The target is a BON domain-containing protein from Legionellales.

Target sequence: MYLKLNNYQLAGQINQAIYKDKLFKCKTCSIDVAVFNRDVLMVGSVPSHEMRKEAVERVDAVQGKRKFYNQLRVADGREDPILDSWITGNIRSKIIGDSSIDPRAFKIVTSNQVVYIMGDVRKEQAKTVILFARETKDVRRVVKLLRYYKYTAKL

Starting binder: MDDDDEDREEDKLAEIYEIFKEFFKSVRNKLKKIGNPEEKFYALKEAIDKFMPFLDLFLRLLR

Predicted starting complex, target first:
Amino acid sequence: MYLKLNNYQLAGQINQAIYKDKLFKCKTCSIDVAVFNRDVLMVGSVPSHEMRKEAVERVDAVQGKRKFYNQLRVADGREDPILDSWITGNIRSKIIGDSSIDPRAFKIVTSNQVVYIMGDVRKEQAKTVILFARETKDVRRVVKLLRYYKYTAKL
Amino acid sequence: MDDDDEDREEDKLAEIYEIFKEFFKSVRNKLKKIGNPEEKFYALKEAIDKFMPFLDLFLRLLR
Repeated sequence: MYLKLNNYQLAGQINQAIYKDKLFKCKTCSIDVAVFNRDVLMVGSVPSHEMRKEAVERVDAVQGKRKFYNQLRVADGREDPILDSWITGNIRSKIIGDSSIDPRAFKIVTSNQVVYIMGDVRKEQAKTVILFARETKDVRRVVKLLRYYKYTAKL
Repeated sequence: MDDDDEDREEDKLAEIYEIFKEFFKSVRNKLKKIGNPEEKFYALKEAIDKFMPFLDLFLRLLR
């Protein structure tokens, strides 16, 4: 029964697992999940290590993931989602303006001014996208969650 | 004009639309969490200030 889930189905199952009760609906909780080619990224913050551990356990229980990147923080909730969304939008805009980059090969997520770059890509495209992220104002750090491939003739 | 070029231009416009949708979704979600009217006003002002640079990018894509 290990049918491949599309990204929406996998994201939906993960969100159901995290939010099956009210534990993570707290005022100081902020959890966002991104799925790209069945890789799962969890970002945001929760108020305690115990809650972070519980969130990880809930995500680990969901089947169909390739890789799970846990970037959830234990923090006081100093996030600025408008700024984070602006950072993401700025980077995505530069990607779509560059004809050498396939925008569908990347997923860009920003949390607490940290940019996470997901993608199944060639190194040349990755270099350019990483540069776009690093040059964007108010970015604290860039985290690369990339799989590199050499081109292969279609078989 | 090549059909692939026209498809790429439409893809760019669709992606810009998605960027705007996600940005304003973030604005809406932040405003929902703010109870203080003064703080809500400053969050809205920040959103407007951040949105204006996207218009410049959008215009460049249309030229």

Every structure and outcome here is computed, and none has been measured in a lab.

Q: In the binder's first helix, Phe23 packs against target Ile82, Ser85 and Trp86. Pro53, in its second helix, has no steady contact. True or false: Phe23Leu with Pro53Thr would boost predicted affinity.

A: False; predicted affinity falls, and the starting binder remains the template, the best design so far. The variant cannot be placed confidently, so contacts offer no explanation.

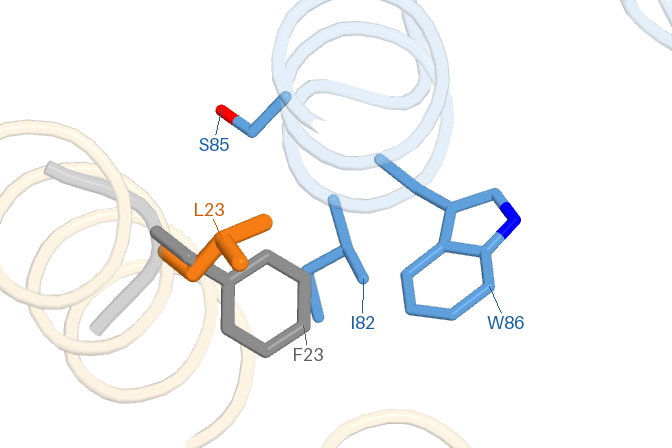
Phe23Leu beside target Ile82, Ser85 and Trp86, with the old side chain gray, the new one orange and target residues blue. In every panel, a dashed line is a polar contact in that particular model; only those that persist from model to model count as bonds in the text.

Q: Binder Glu15 forms a salt bridge with target Arg92 and touches Ile96, while binder Phe54 rests on target Trp86 and Gly89. Any predicted benefit from Glu15Val with Phe54Leu?

A: Yes, and this variant becomes the template. Val15 packs on target Arg92 and Ile96, Leu54 keeps its partners, and binder Arg8 gains hydrogen bonds to the target backbone. Compact nonpolar side chains may let the helices sit closer.

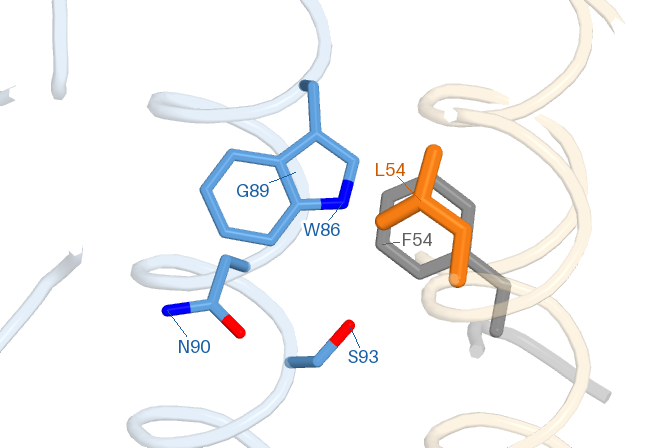
Phe54Leu with target Trp86, Gly89, Asn90 and Ser93.

Q: Binder Ser26 touches target Pro81, binder Pro53 grazes target Trp86, and the terminal Arg63 has no steady partner. Rate Ser26Ala, Pro53Glu and Arg63Asn together as positive, negative or null for predicted affinity.

A: Positive, most likely, and all three carry forward. Ala26 stays on target Pro81 and Glu53 packs on Trp86, though binder Arg8 loses its backbone bonds. Alanine and glutamate both favor helices, which may help.

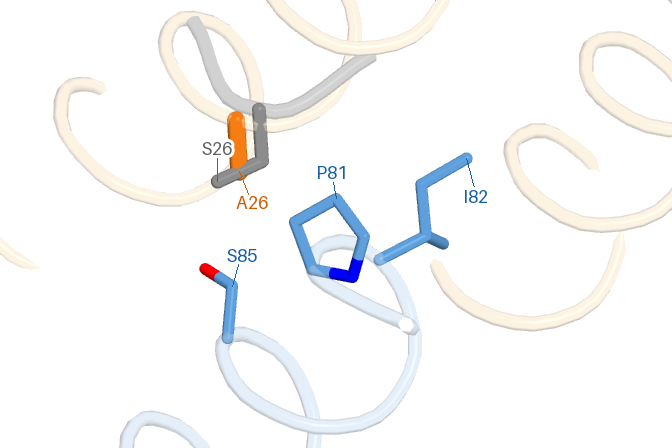
Ser26Ala with target Pro81, Ile82 and Ser85.

Q: Binder Val15 touches target Ile96, and binder Lys50 lies on target Trp86, near the like-charged Lys137. True or false: Val15Tyr with Lys50Leu would raise predicted affinity.

A: False; the prediction drops sharply, and the template stays. No reliable pose emerges. Tyrosine may be too bulky, or lysine's long chain may suit the tryptophan despite the nearby charge.

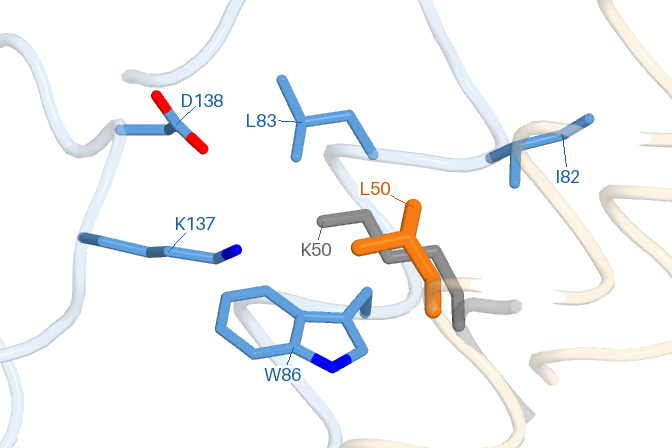
Lys50Leu with target Ile82, Leu83, Trp86, Lys137 and Asp138.

Q: Binder Ala14 has no steady contact. Binder Phe23 covers target Ile82, Ser85 and Trp86, with a backbone hydrogen bond to Ser85. Any predicted benefit from Ala14Lys with Phe23Leu?

A: None; the pair is a predicted liability and is dropped. Lys14 finds no partner, and Leu23 only brushes target Ile82 and Ser85. Leucine probably cannot fill the ring's space.

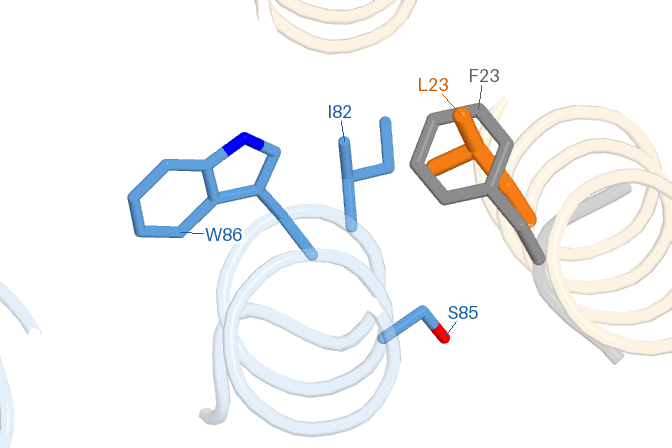
Phe23Leu with target Ile82, Ser85 and Trp86.

Q: Binder Ala26 sits against target Pro81, and binder Glu53 against target Trp86. How does Ala26His with Glu53Phe rate for predicted affinity: positive, negative or null?

A: Strongly negative, so the template stands. His26 touches target Pro81 and Ser85, and Phe53 stays on Trp86, but binder Phe23 loses its hydrogen bond and binder Lys30 and Glu46 each lose a contact. The rings may wedge the surfaces apart.

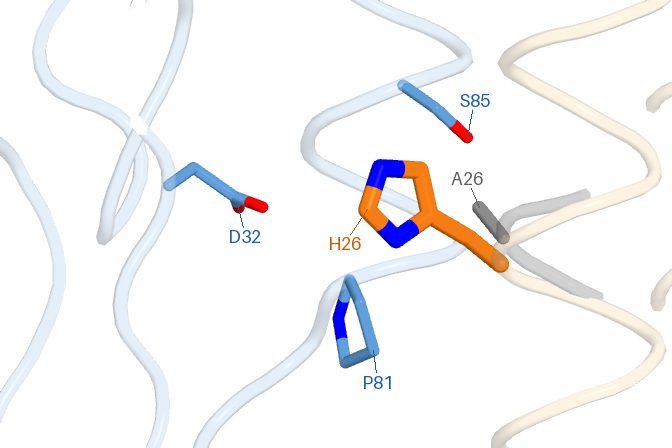
Ala26His with target Asp32, Pro81 and Ser85.

Q: Binder Glu18 forms a salt bridge with target Arg92, and binder Glu53 packs on target Trp86. True or false: Glu18Lys with Glu53Val would improve predicted binding.

A: False; it is predicted to be far weaker, and neither is kept. Val53 still touches target Trp86, but Lys18 puts a positive charge beside Arg92, probably turning attraction into repulsion.

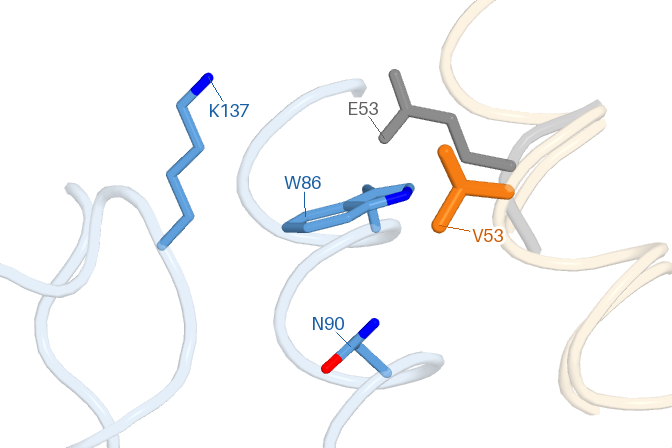
Glu53Val with target Trp86, Asn90 and Lys137.

Q: The same binder glutamates meet target Arg92 and Trp86. Any predicted benefit from Glu18Pro with Glu53Ala?

A: None. The predicted loss is large, the pose uncertain and the template unchanged. Proline cannot form the salt bridge and may kink the first helix, while alanine offers the tryptophan little surface.

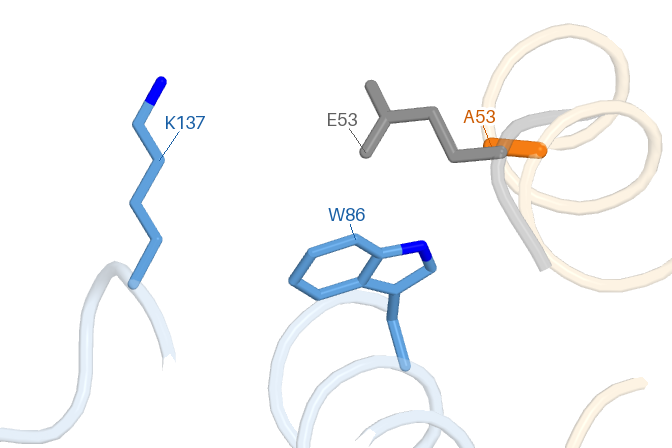
Glu53Ala with target Trp86 and Lys137.

Q: Binder Phe23 lies on target Ile82, Ser85 and Trp86, and binder Phe58 on target Ser93. Rate Phe23Tyr with Phe58Met as positive, negative or null for predicted affinity.

A: Null, most likely, so the template stays. Both new residues keep the old contacts, suggesting that position 23 has room for a hydroxyl and position 58 can do without a ring.

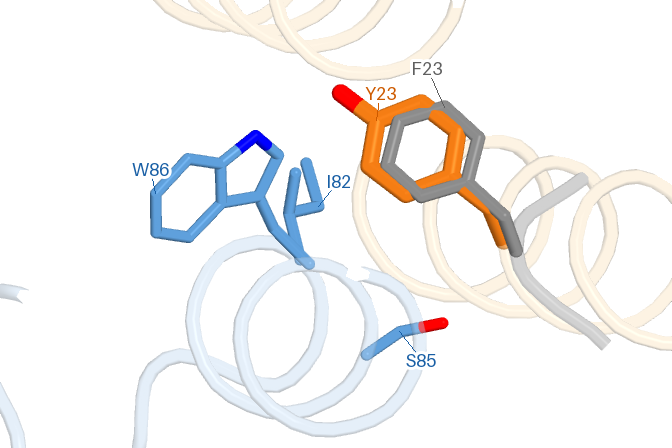
Phe23Tyr with target Ile82, Ser85 and Trp86.

Q: Binder Ala43 grazes target Ile82, and binder Leu54 packs on target Trp86 and Gly89. True or false: Ala43Ile with Leu54Phe would boost predicted affinity.

A: False; predicted affinity goes down, and the variant is dropped. Both residues keep their partners, but binder Phe23 loses its packing on target Ser85 and Trp86. The restored ring at 54 may crowd it out.

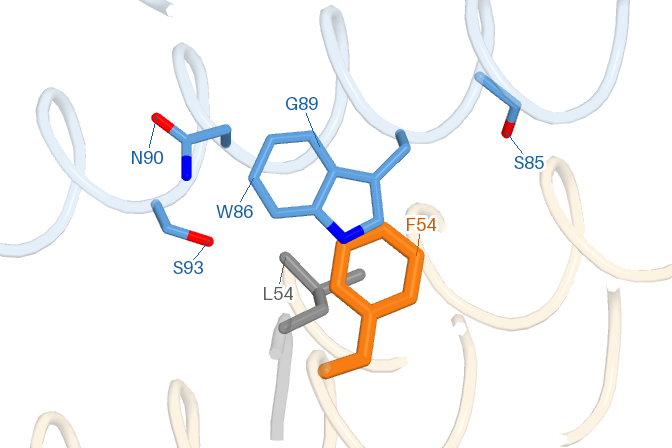
Leu54Phe with target Ser85, Trp86, Gly89, Asn90 and Ser93.

Q: Binder Asn29 has no steady partner, while binder Lys30 hydrogen-bonds to the backbone of target Glu79 and packs on Pro81 and Ile82. Binder Leu57 touches target Asn90 and Ser93, and binder Leu61 also touches Ser93. Any predicted benefit from Asn29Lys, Lys30Ala, Leu57Met and Leu61Val?

A: Yes, and the variant becomes the template. Lys29 forms a salt bridge with target Asp32, while Ala30 keeps the packing without the hydrogen bond. Met57 extends to target Lys94, and Val61 shifts onto target Ile96 and Gly97. The new charge pair and wider packing could both contribute.

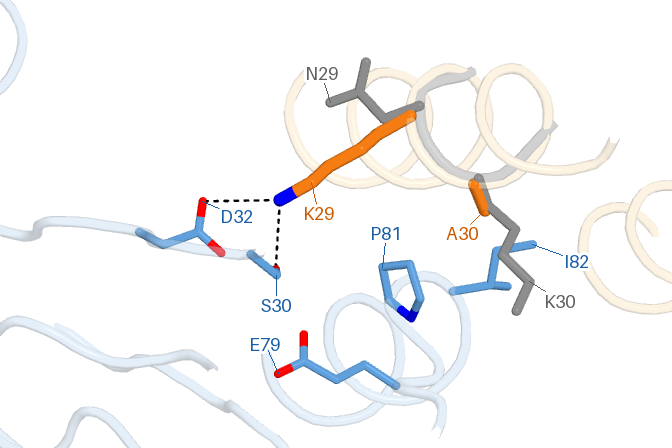
Lys30Ala and Asn29Lys with target Ser30, Asp32, Glu79, Pro81 and Ile82.

Q: Binder Ile19 packs on target Gly89 and Arg92, binder Phe23 on target Ile82, Ser85 and Trp86, and binder Met57 on target Asn90, Ser93 and Lys94. Are Ile19Met, Phe23Tyr and Met57Arg together positive, negative or null for predicted affinity?

A: Strongly negative, and none is kept. Met19 moves to target Ser85, Thr88 and Gly89, Arg57 retains only Asn90, with a hydrogen bond, and binder Glu18 loses its salt bridge. Tyr23 keeps its packing and was tolerated earlier, so the other two are likelier causes.

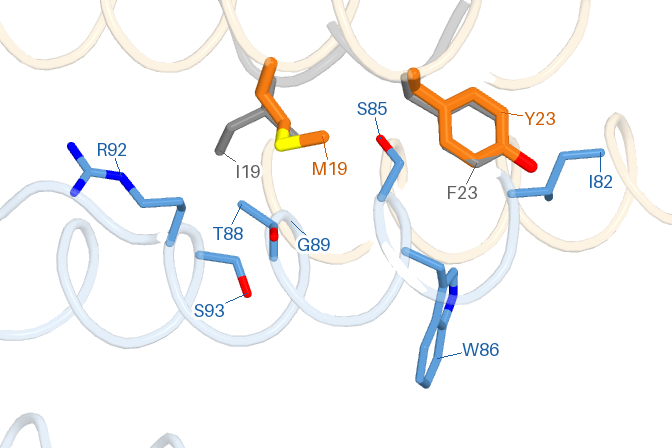
Phe23Tyr and Ile19Met with target Ile82, Ser85, Trp86, Thr88, Gly89, Arg92 and Ser93.

Q: Binder Asp11 forms a salt bridge with target Arg104, and binder Lys21 has no steady contact. True or false: Asp11Leu with Lys21Glu would raise predicted affinity.

A: True; predicted affinity rises, giving a new template. Leu11 packs on target Pro103 and Arg104, binder Arg8 gains hydrogen bonds to the backbone of target Ile95 and Ile96, and Glu21 has no partner. Nonpolar packing may hold this end better than an exposed charge pair.

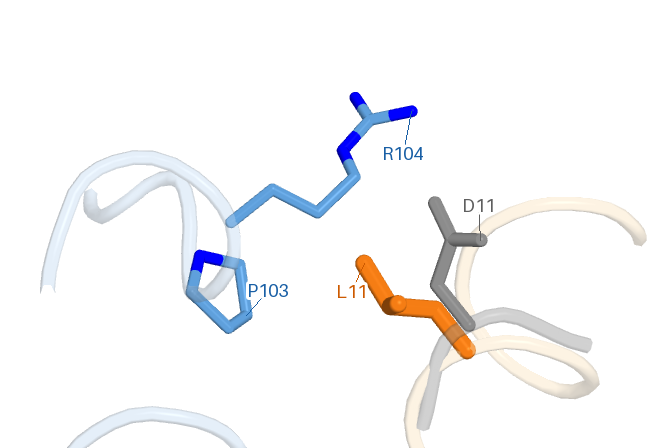
Asp11Leu with target Pro103 and Arg104.

Q: Binder Lys29 pairs with target Asp32 and Glu79, binder Ala43 brushes target Ile82, and binder Leu54 rests on target Trp86 and Gly89. Any predicted benefit from Lys29Val, Ala43Glu and Leu54Met?

A: None; they are a predicted liability, and the template holds. Val29 loses the salt bridges, Glu43 brings like charge near target Asp80, and Met54 loses target Gly89. The poorer charge match with this acidic patch probably contributes.

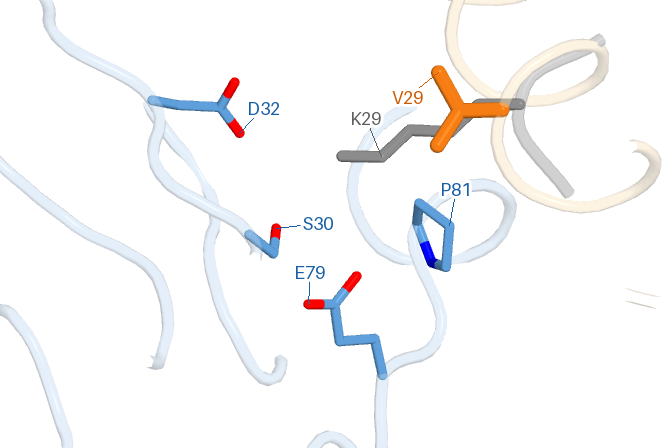
Lys29Val with target Ser30, Asp32, Glu79 and Pro81.

Q: Binder Arg8 hydrogen-bonds to the backbone of target Ile95, Ile96, Asp98 and Ile101. Binder Ala26 touches target Pro81, binder Lys29 pairs with target Asp32 and Glu79, and binder Leu54 meets target Trp86 and Gly89. Rate Arg8Met, Ala26Leu, Lys29Leu and Leu54Tyr together for predicted affinity.

A: Strongly negative, with no dependable pose, so the template stays. The variant removes polar anchors at both ends and adds bulk between them, and any of these could be responsible.

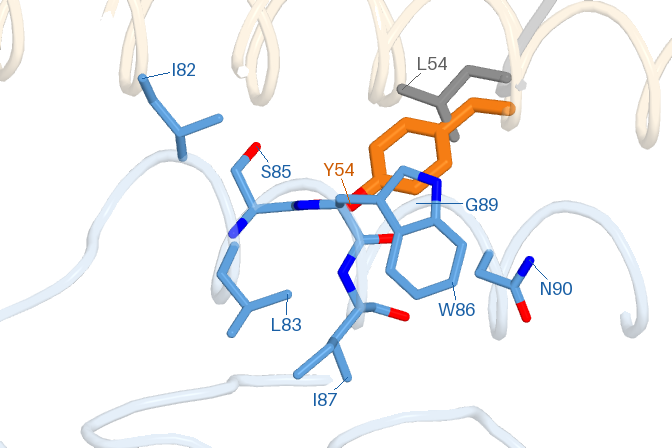
Leu54Tyr, with the variant laid onto the template's pose, beside target Ile82, Leu83, Ser85, Trp86, Ile87, Gly89 and Asn90.

Q: Binder Ala26 and Lys29 meet target Pro81 and the Asp32–Glu79 pair, respectively. Binder Glu46 packs on target Ile82 near the like-charged Asp80, and binder Met57 spans target Asn90, Ser93 and Lys94. True or false: Ala26Val, Lys29Tyr, Glu46Gly and Met57Lys would boost predicted affinity.

A: False; the prediction is far worse, and all are dropped. With no trustworthy pose, the cause is open, but tyrosine forfeits the salt bridges, glycine can loosen a helix, and Lys57 might repel target Lys94.

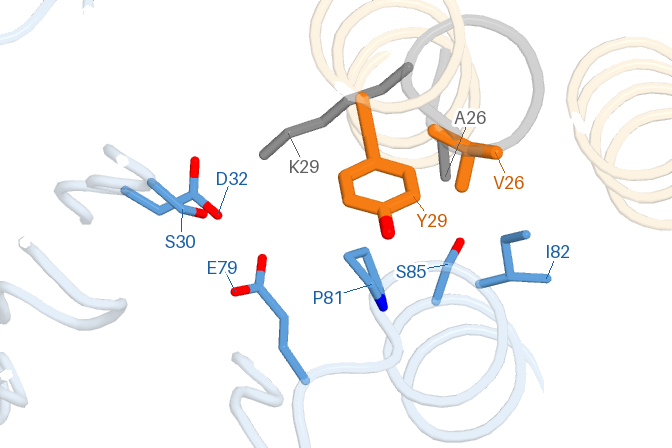
Lys29Tyr and Ala26Val with target Ser30, Asp32, Glu79, Pro81, Ile82 and Ser85.

Q: Binder Phe23 now packs on target Ile82 and Ser85, and binder Glu46 touches Ile82 near target Asp80. Any predicted benefit from Phe23Tyr with Glu46Asp?

A: No benefit and no harm are predicted, so the template stays. Tyr23 also reaches target Trp86, while Asp46 loses steady contact. These shifts may offset each other or simply matter little.

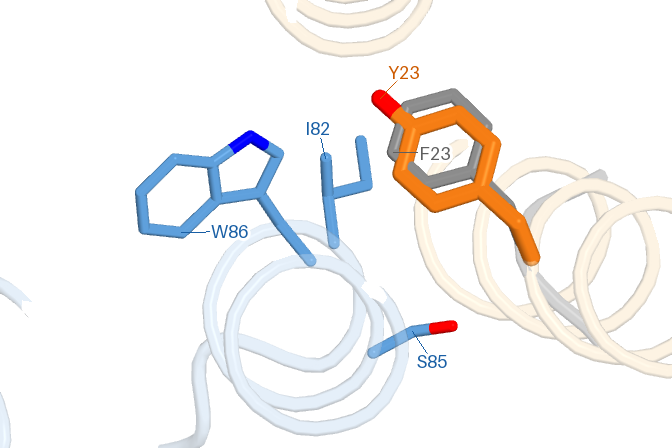
Phe23Tyr with target Ile82, Ser85 and Trp86.

Q: Binder Val27 packs on target Ile82, and binder Pro37 has no steady contact. Rate Val27Thr with Pro37Ile as positive, negative or null for predicted affinity.

A: Null, most likely, and neither is adopted. Thr27, shaped much like valine, keeps the contact, and Ile37 makes none. Binder Lys29 loses its bridge to target Asp32, so that bridge alone may be dispensable.

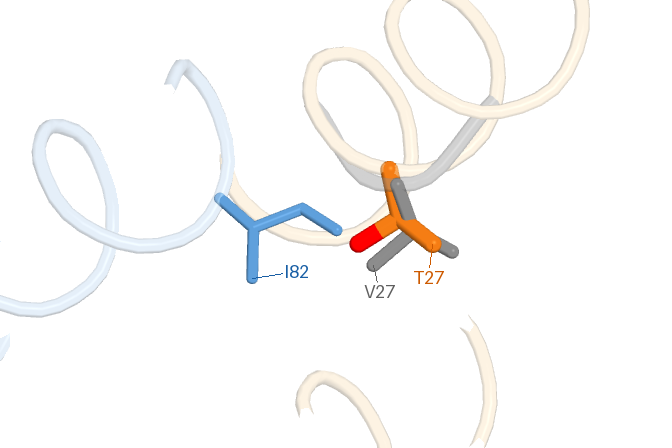
Val27Thr with target Ile82.

Q: Binder Ile19 packs on target Gly89 and Arg92, binder Val27 and Glu46 on target Ile82, and binder Val61 on target Ile96 and Gly97. True or false: Ile19Asn, Val27Leu, Glu46Trp and Val61Asp would raise predicted affinity.

A: False; predicted affinity declines, and the template stays. Leu27 and Trp46 remain on target Ile82. Asn19 hydrogen-bonds to target Arg92 but leaves Gly89, and Asp61 sets a charge against Ile96 and Gly97. Polar groups on these nonpolar spots are a plausible cost.

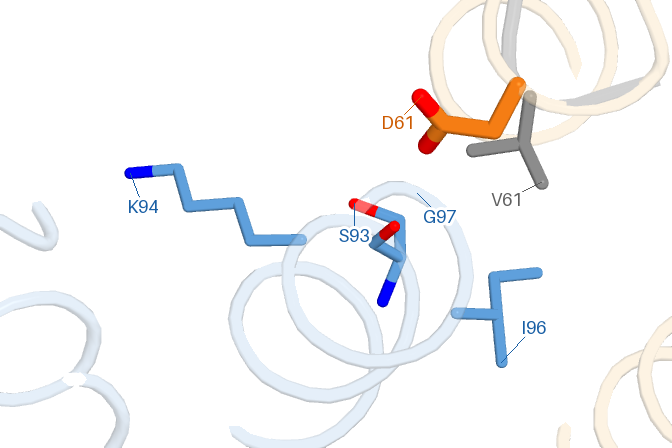
Val61Asp with target Ser93, Lys94, Ile96 and Gly97.

The best design overall is the template that gained Asp11Leu and Lys21Glu. It is predicted to bind far better than the starting binder, with a confidently modelled interface.

Final binder: MDDDDEDREELKLAVIYEIFEEFFKAVRKALKKIGNPEEKFYALKEAIDKFMELLDMFLRVLN

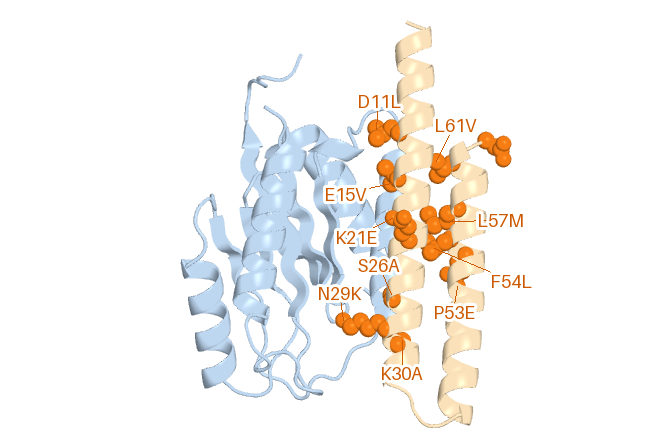
The whole final complex, with the target pale blue, the binder pale orange and side chains that differ from the start as orange spheres.

The predictions favor two helices packed closely along the target helix running from Pro81 to Gly97. Because substitutions came in groups, each preference is an inference. On the binder, the center suits an aromatic ring at 23, leucine at 54, isoleucine at 19 and a small residue at 26, with Lys50 and Glu53 against target Trp86. Nonpolar Leu11, Val15, Met57 and Val61 extend the packing toward target Ile96 and Pro103.

Charged binder residues do best where they have partners: Arg8 at the target backbone around Ile95 to Ile101, Glu18 at target Arg92, and Lys29 and Lys33 by the target's acidic Asp32 and Glu79. The predictions argue against leucine at 23, bulk at 26 or 54, proline or positive charge at 18, positive charge at 57, and polar side chains at 19 or 61.